The binder covers a surface of its target, the bacterial UPF0102 protein ACD_41C00052G0003, where short helices and their flanking loops meet strands near the C-terminus. Hydrophobic side chains lie there among polar ones and exposed backbone. The binder, a 73-residue miniprotein, faces this surface with its first and third helices and its tail. Every structure and binding effect described here comes from computation, not measurement.

Target sequence: MYQRHMTGKRGEDQAVEYLTQHGYAILERNWFKRIGEIDIIARKGDVIYFFEVKTRSGLKYGHPFEAISQYRIRMIKRLGAVYVSDHQLSYRALAVGAIGIVGKQLTCLPNVDIVS

Starting binder: QESEEERREEELWAKLFKVLQRMQDGSPEERRRLAREVIEEAKRDWADFDPETFARYIRIFLRFAGFIMGQPQ

Predicted starting complex, target first:
């Protein structure tokens, strides 16, 4: 298996570790439907979070948050609604979050978009 | 040299990102104040930085700040 071009998988593992250490319970990884994919779905308290994870080895390709468009956030929001309906989940709010990883440094904004 | 430039880029983003985090818990008025203040501070403190790179980080900041400021309270 060619592991070096799988930087995104290693970044996803870092994101899961970060989220677990910060009190999130991981519900799904790489959850997909015909219309798209969510990298990580997690729960913290009564809120379900849908995270987009972007990884870069360094800053020469720009900060990873640059790759997260308004369109992508809206698409994750739609996918998240499908997820909670499919699983008949109870929640107080749904949130779209963003995790950016540059090397070993991680930045997390858990509430980029919130729907209650 | 390229290490120092990268370090300054990381410092700029860290400053902007810290404000994004604070804005998540702020009132609408505090969100606007925090965003305005950090942009003015960054303009002063990175005045000697590459303007295209600086503008890219400001655009990223404004995009995410816009998401946060568009949320209902």

## Round 1: position 64

The first mutation is phenylalanine 64 to histidine, in the binder's third helix. Phe64 sits among the target's Phe65, Ile68, Leu109 and Val112. The mutant underperforms the starting design in silico by a wide margin. No reliable binding mode emerges, probably because a polar imidazole is costly to bury in such a hydrophobic pocket.

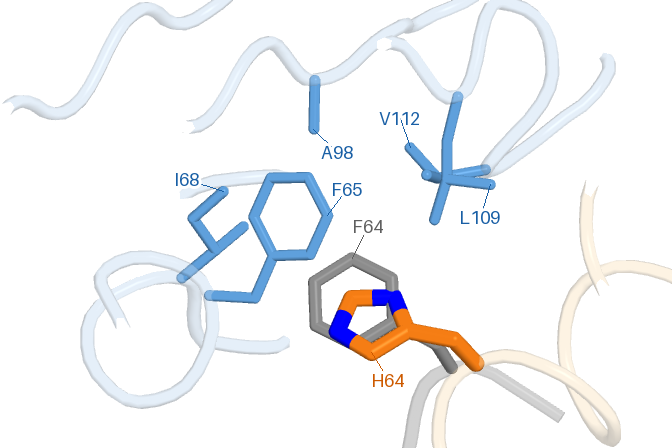
Phenylalanine 64 to histidine, with the old side chain in gray, the new in orange, and target Phe65, Ile68, Ala98, Leu109 and Val112 in blue. Each close-up shows one of several predicted models, with close polar atoms joined by dashes; the discussion ignores those that don't recur across predictions.

## Round 2: position 20

In the first helix, where Leu20 rests against the target's Leu109, the mutation is leucine 20 to serine. The calculation strongly disfavors it. Again the binder cannot be placed with confidence. A small, polar serine presumably leaves Leu109 poorly covered, and it may also weaken the helix.

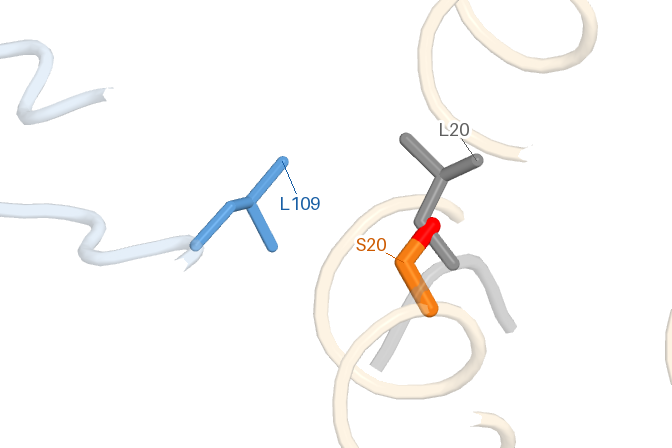
Leucine 20 to serine, beside target Leu109.

## Round 3: position 10

Earlier in that helix, Glu10 touches the target's loop residue Leu59. Changing glutamate 10 to tyrosine is computed to be favorable, and the mutant becomes the best design so far. Tyr10 keeps Leu59 and also reaches the target's Val102 and Gln105. An aromatic ring likely suits these partly hydrophobic surroundings better than a carboxylate.

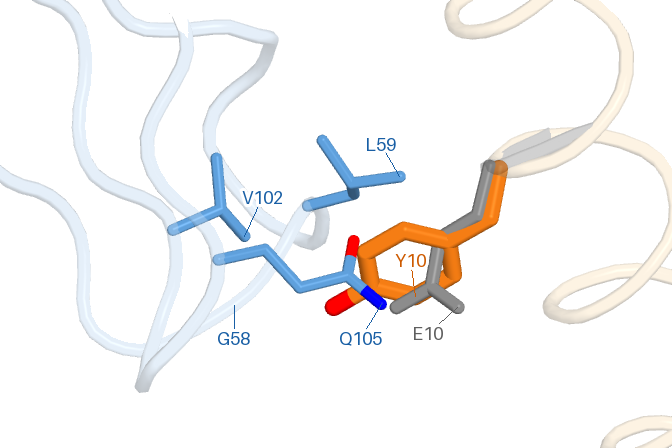
Glutamate 10 to tyrosine, with target Gly58, Leu59, Val102 and Gln105.

## Round 4: position 71

Next comes glutamine 71 to asparagine, in the binder's tail. Gln71 hydrogen-bonds to the target backbone at Asn111 and Val112 and lies against Asp113 and Ile114. This variant outperforms the best design so far in silico, so Asn71 is carried forward with Tyr10.

Asn71 retains those contacts and adds a hydrogen bond to the backbone of Ile114, a residue that the binder's Pro72 now touches too. The shorter side chain may let the tail fit more snugly along the target.

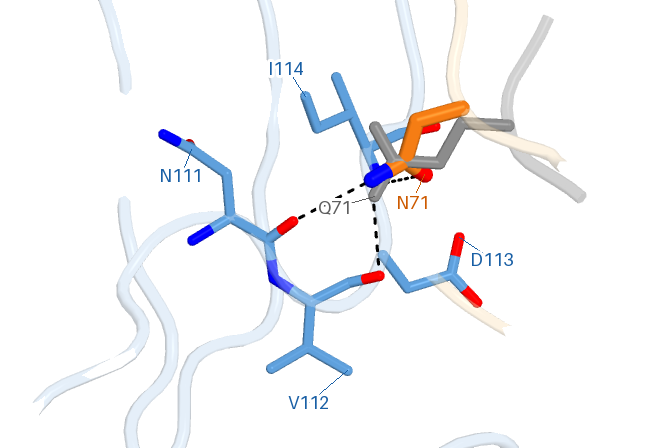
Glutamine 71 to asparagine, with target Asn111, Val112, Asp113 and Ile114.

## Round 5: position 67

Phe67, in the third helix, spans the target's Gln70, Ile73, Val112 and Asp113. The mutation, phenylalanine 67 to alanine, is computed to be highly unfavorable. Ala67 only grazes target residues 112 to 114, and the binder shifts, rearranging the contacts of its first helix. A methyl group seems too small to fill the space between the target's helix and strand.

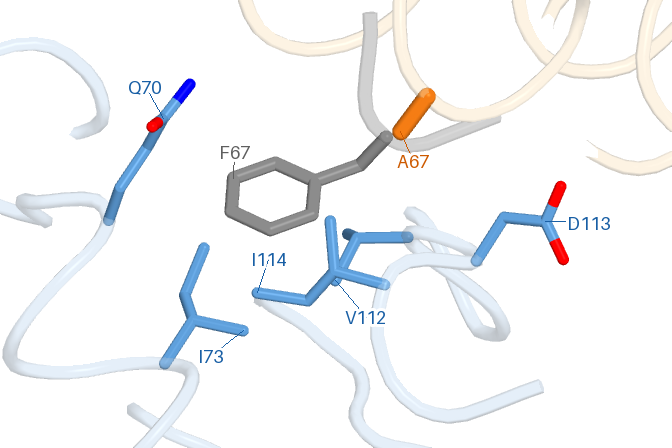
Phenylalanine 67 to alanine, with target Gln70, Ile73, Val112, Asp113 and Ile114.

## Round 6: position 67

The same ring, with the same neighbors, is replaced by changing phenylalanine 67 to leucine. The calculation finds little difference, and Phe67 stays. Leu67 loses Asp113 but still meets Gln70, Ile73 and Val112, while the binder's Arg63 gains a hydrogen bond to the backbone of target Phe65. Read alongside alanine, this suggests that the site needs hydrophobic bulk but not necessarily a ring.

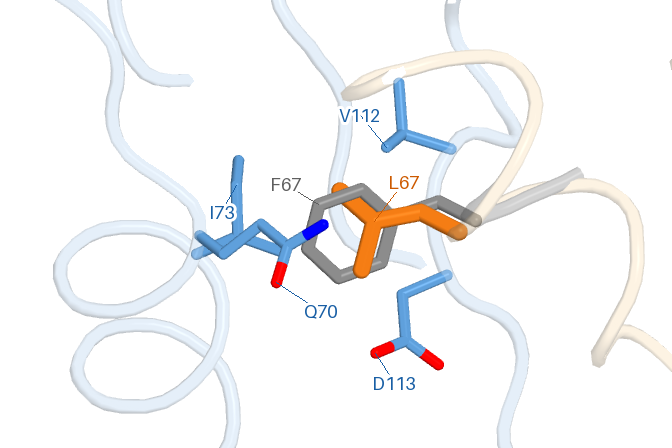
Phenylalanine 67 to leucine, with target Gln70, Ile73, Val112 and Asp113.

## Round 7: position 9

Glutamate 9 to phenylalanine alters a first-helix residue that lies against the target's Leu59. In silico, the mutant underperforms the best design so far. Phe9 makes only glancing contact with Leu59, so the ring probably remains largely exposed. Unlike position 10, this position appears to offer an aromatic side chain little to lean on.

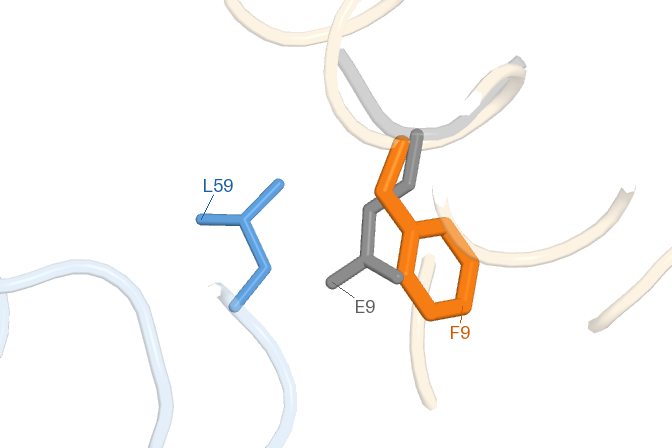
Glutamate 9 to phenylalanine, near target Leu59.

## Round 8: position 60

In the third helix, Ile60 contacts the target's Phe65 and Glu66. Shortening isoleucine 60 to valine is favored by the calculation, and Val60 joins Tyr10 and Asn71 in the best design so far.

Val60 keeps only Glu66. The binder's Trp13 gives up target Phe65 and its hydrogen bond to His63 while gaining Leu59 and Glu66, and its Phe17 trades Cys108 for His63. The smaller residue may let the helices settle differently, but similar rearrangements accompanied Ala67, so these contacts do not readily explain the gain.

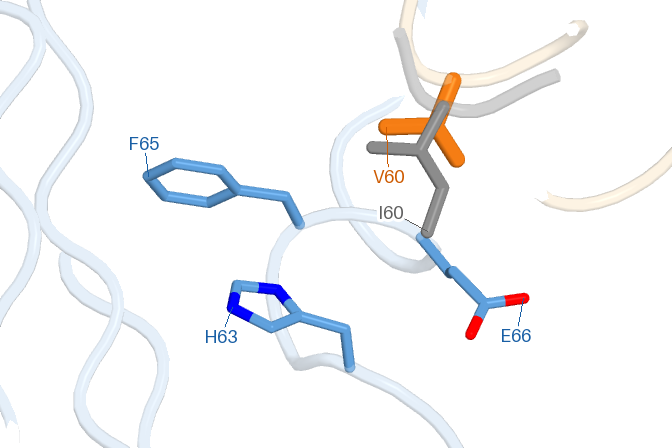
Isoleucine 60 to valine, with target His63, Phe65 and Glu66.

## Round 9: position 46

The mutation tryptophan 46 to phenylalanine falls in a binder loop with no lasting target contact. The result is computed to be neutral, and Trp46 is retained. Phe46 likewise stays clear of the target, which probably explains the lack of effect. Elsewhere, Tyr10 touches target Val102, a contact that comes and goes between models, and Val60 reaches Phe65.

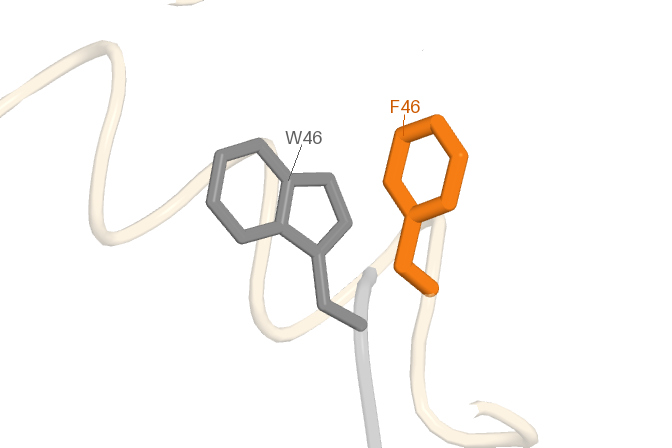
Tryptophan 46 to phenylalanine, with no target residue close enough to draw.

## Round 10: position 64

Phe64 now contacts the target's Ala98 as well as Phe65, Ile68, Leu109 and Val112. Mutating phenylalanine 64 to methionine is strongly disfavored by the calculation. Met64 holds only Phe65, and the binder's nearby Arg63 and Phe67 lose contacts too. Since methionine is nonpolar, polarity is probably not the whole story at this position: the pocket seems to need a broad, rigid, hydrophobic ring.

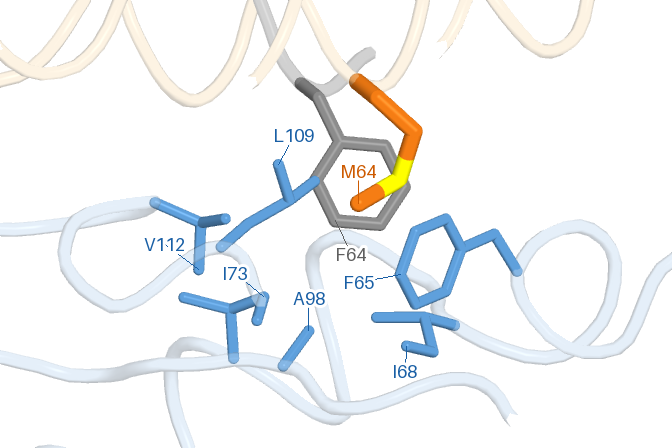
Phenylalanine 64 to methionine, with target Phe65, Ile68, Ile73, Ala98, Leu109 and Val112.

## Round 11: position 70

Glycine 70 to alanine adds a methyl group at the end of the third helix, where Gly70 has no persistent target contact. The variant performs about the same in silico and is not adopted. Ala70 does not engage the target either. A backbone hydrogen bond between binder Ile68 and target Val112 disappears, apparently at little cost.

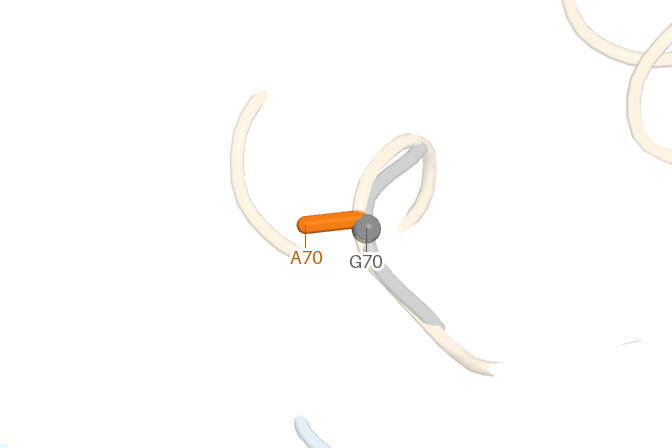
Glycine 70 to alanine, with no target residue near enough to show.

## Round 12: position 17

Phe17, midway along the first helix, touches the target's His63, Phe65 and Thr107. The calculation is essentially indifferent to changing phenylalanine 17 to valine, so Phe17 remains. Val17 loses His63 but keeps the other partners, while the binder's Gln21 reaches target Leu109 and Val60 reaches Phe65. Those additions may help a smaller hydrophobic residue suffice here.

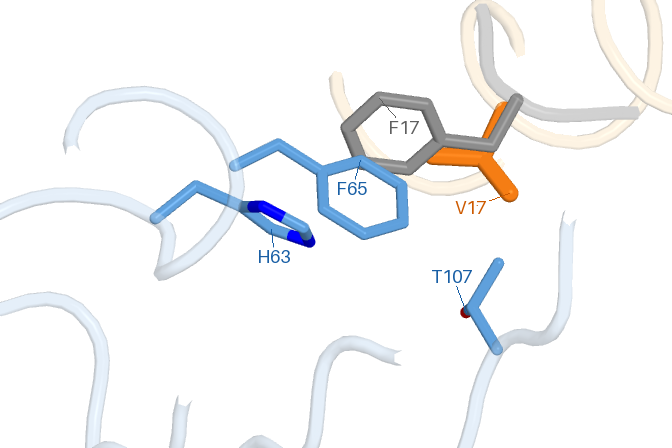
Phenylalanine 17 to valine, with target His63, Phe65 and Thr107.

## Round 13: position 24

Farther along that helix, the mutation is glutamine 24 to tryptophan. Gln24 lies against the target's Leu109 and Asn111 and hydrogen-bonds to the Asn111 backbone. The mutant heavily underperforms in silico.

Trp24 touches Asn111 and Ile114 but makes no such bond. Despite some new first-helix contacts, the binder's Leu20 loses target Leu109, Phe64 loses Ile68, and Phe67 loses Val112. The bulky indole likely wedges the hydrophobic center apart.

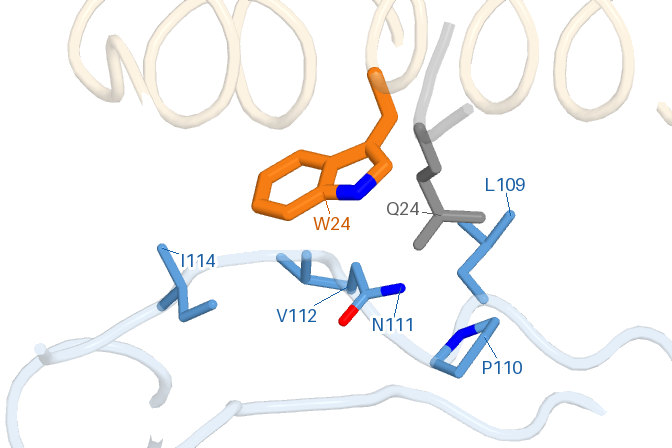
Glutamine 24 to tryptophan, with target Leu109, Pro110, Asn111, Val112 and Ile114.

## Round 14: position 10

Tyr10 currently contacts the target's Leu59 and Gln105, forming a hydrogen bond with the latter. Changing tyrosine 10 to phenylalanine, which removes the hydroxyl, is computed to make no appreciable difference, and tyrosine is kept. Phe10 meets Leu59, Val102 and Gln105 without that bond. The advantage over glutamate therefore seems to come mainly from the ring.

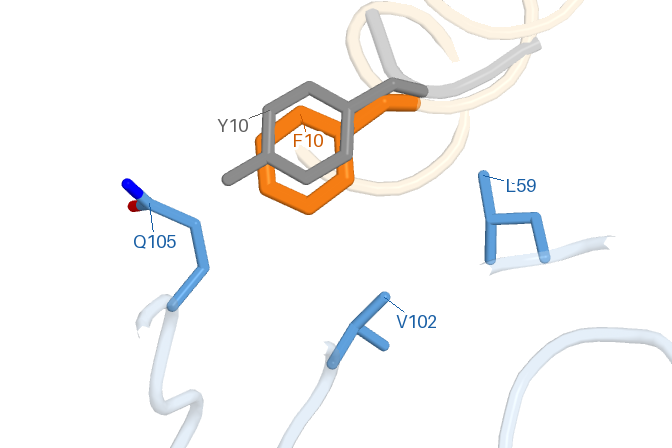
Tyrosine 10 to phenylalanine, with target Leu59, Val102 and Gln105.

## Round 15: position 63

Arginine 63 to glutamate reverses a charge in the third helix. Arg63 hydrogen-bonds to the target backbone at Glu66 and Ile68 and lies along Ser69 and Gln70. The calculation disfavors the swap. Glu63 retains only Gln70. A carboxylate cannot donate hydrogen bonds to backbone carbonyls as arginine does, and the target's Glu66 may also repel it.

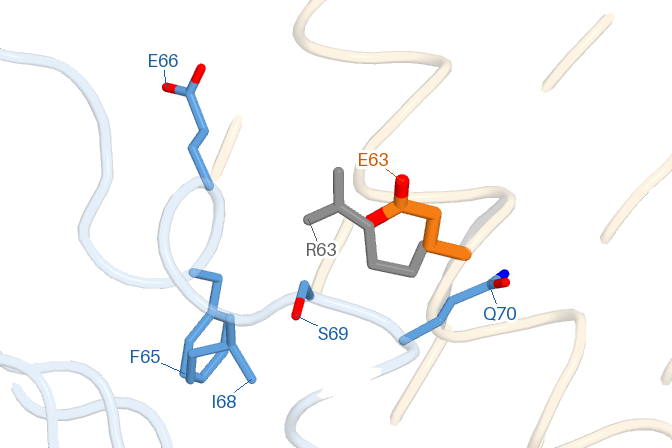
Arginine 63 to glutamate, with target Phe65, Glu66, Ile68, Ser69 and Gln70.

## Round 16: position 68

The binder's Ile68, late in the third helix, meets the target's Val112 through side-chain contact and a backbone-to-backbone hydrogen bond. Isoleucine 68 to asparagine is computed to be very unfavorable. Asn68 merely brushes target Gln70, while Phe67 loses Ile73 and Val112, and Gln24 loses Leu109. Because the backbone bond was dispensable with Ala70, losing the hydrophobic side chain is the likelier cause.

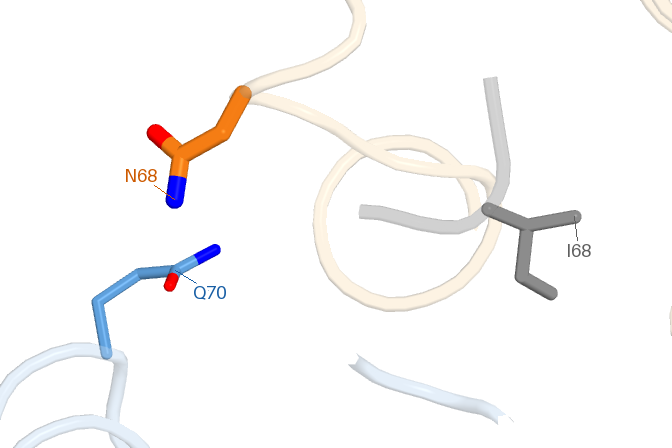
Isoleucine 68 to asparagine, with the old binder laid onto the new pose and target Gln70 shown.

## What this target wants from a binder

The best design overall carries glutamate 10 to tyrosine, isoleucine 60 to valine and glutamine 71 to asparagine. It far outperforms the starting design in silico, and its interface is predicted with confidence.

Final binder: QESEEERREYELWAKLFKVLQRMQDGSPEERRRLAREVIEEAKRDWADFDPETFARYIRVFLRFAGFIMGNPQ

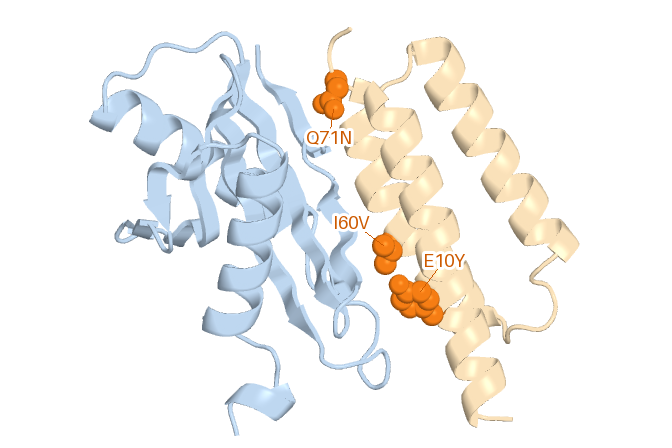
The final complex, with the target in pale blue, the binder in pale orange, and side chains that differ from the start as orange spheres.

The predictions favor a well-filled hydrophobic center. Phenylalanine at binder position 64 occupies the pocket formed by target Phe65, Ile68, Ala98, Leu109 and Val112. Around it, they favor leucine at 20, isoleucine at 68, and phenylalanine or leucine at 67.

At the rim, they favor polar side chains that bond to the target's backbone: glutamine at 24, arginine at 63 and asparagine at 71. An aromatic ring is preferred at 10, and valine over isoleucine at 60. Positions 17, 46 and 70 tolerate the substitutions tried. Trp13 and Arg56, which forms a salt bridge with target Glu66, also lie in the modelled interface but are untested.

The calculations argue against polar replacements at 20, 64 and 68, methionine at 64, alanine at 67, a bulky ring at 9 or 24, and a negative charge at 63.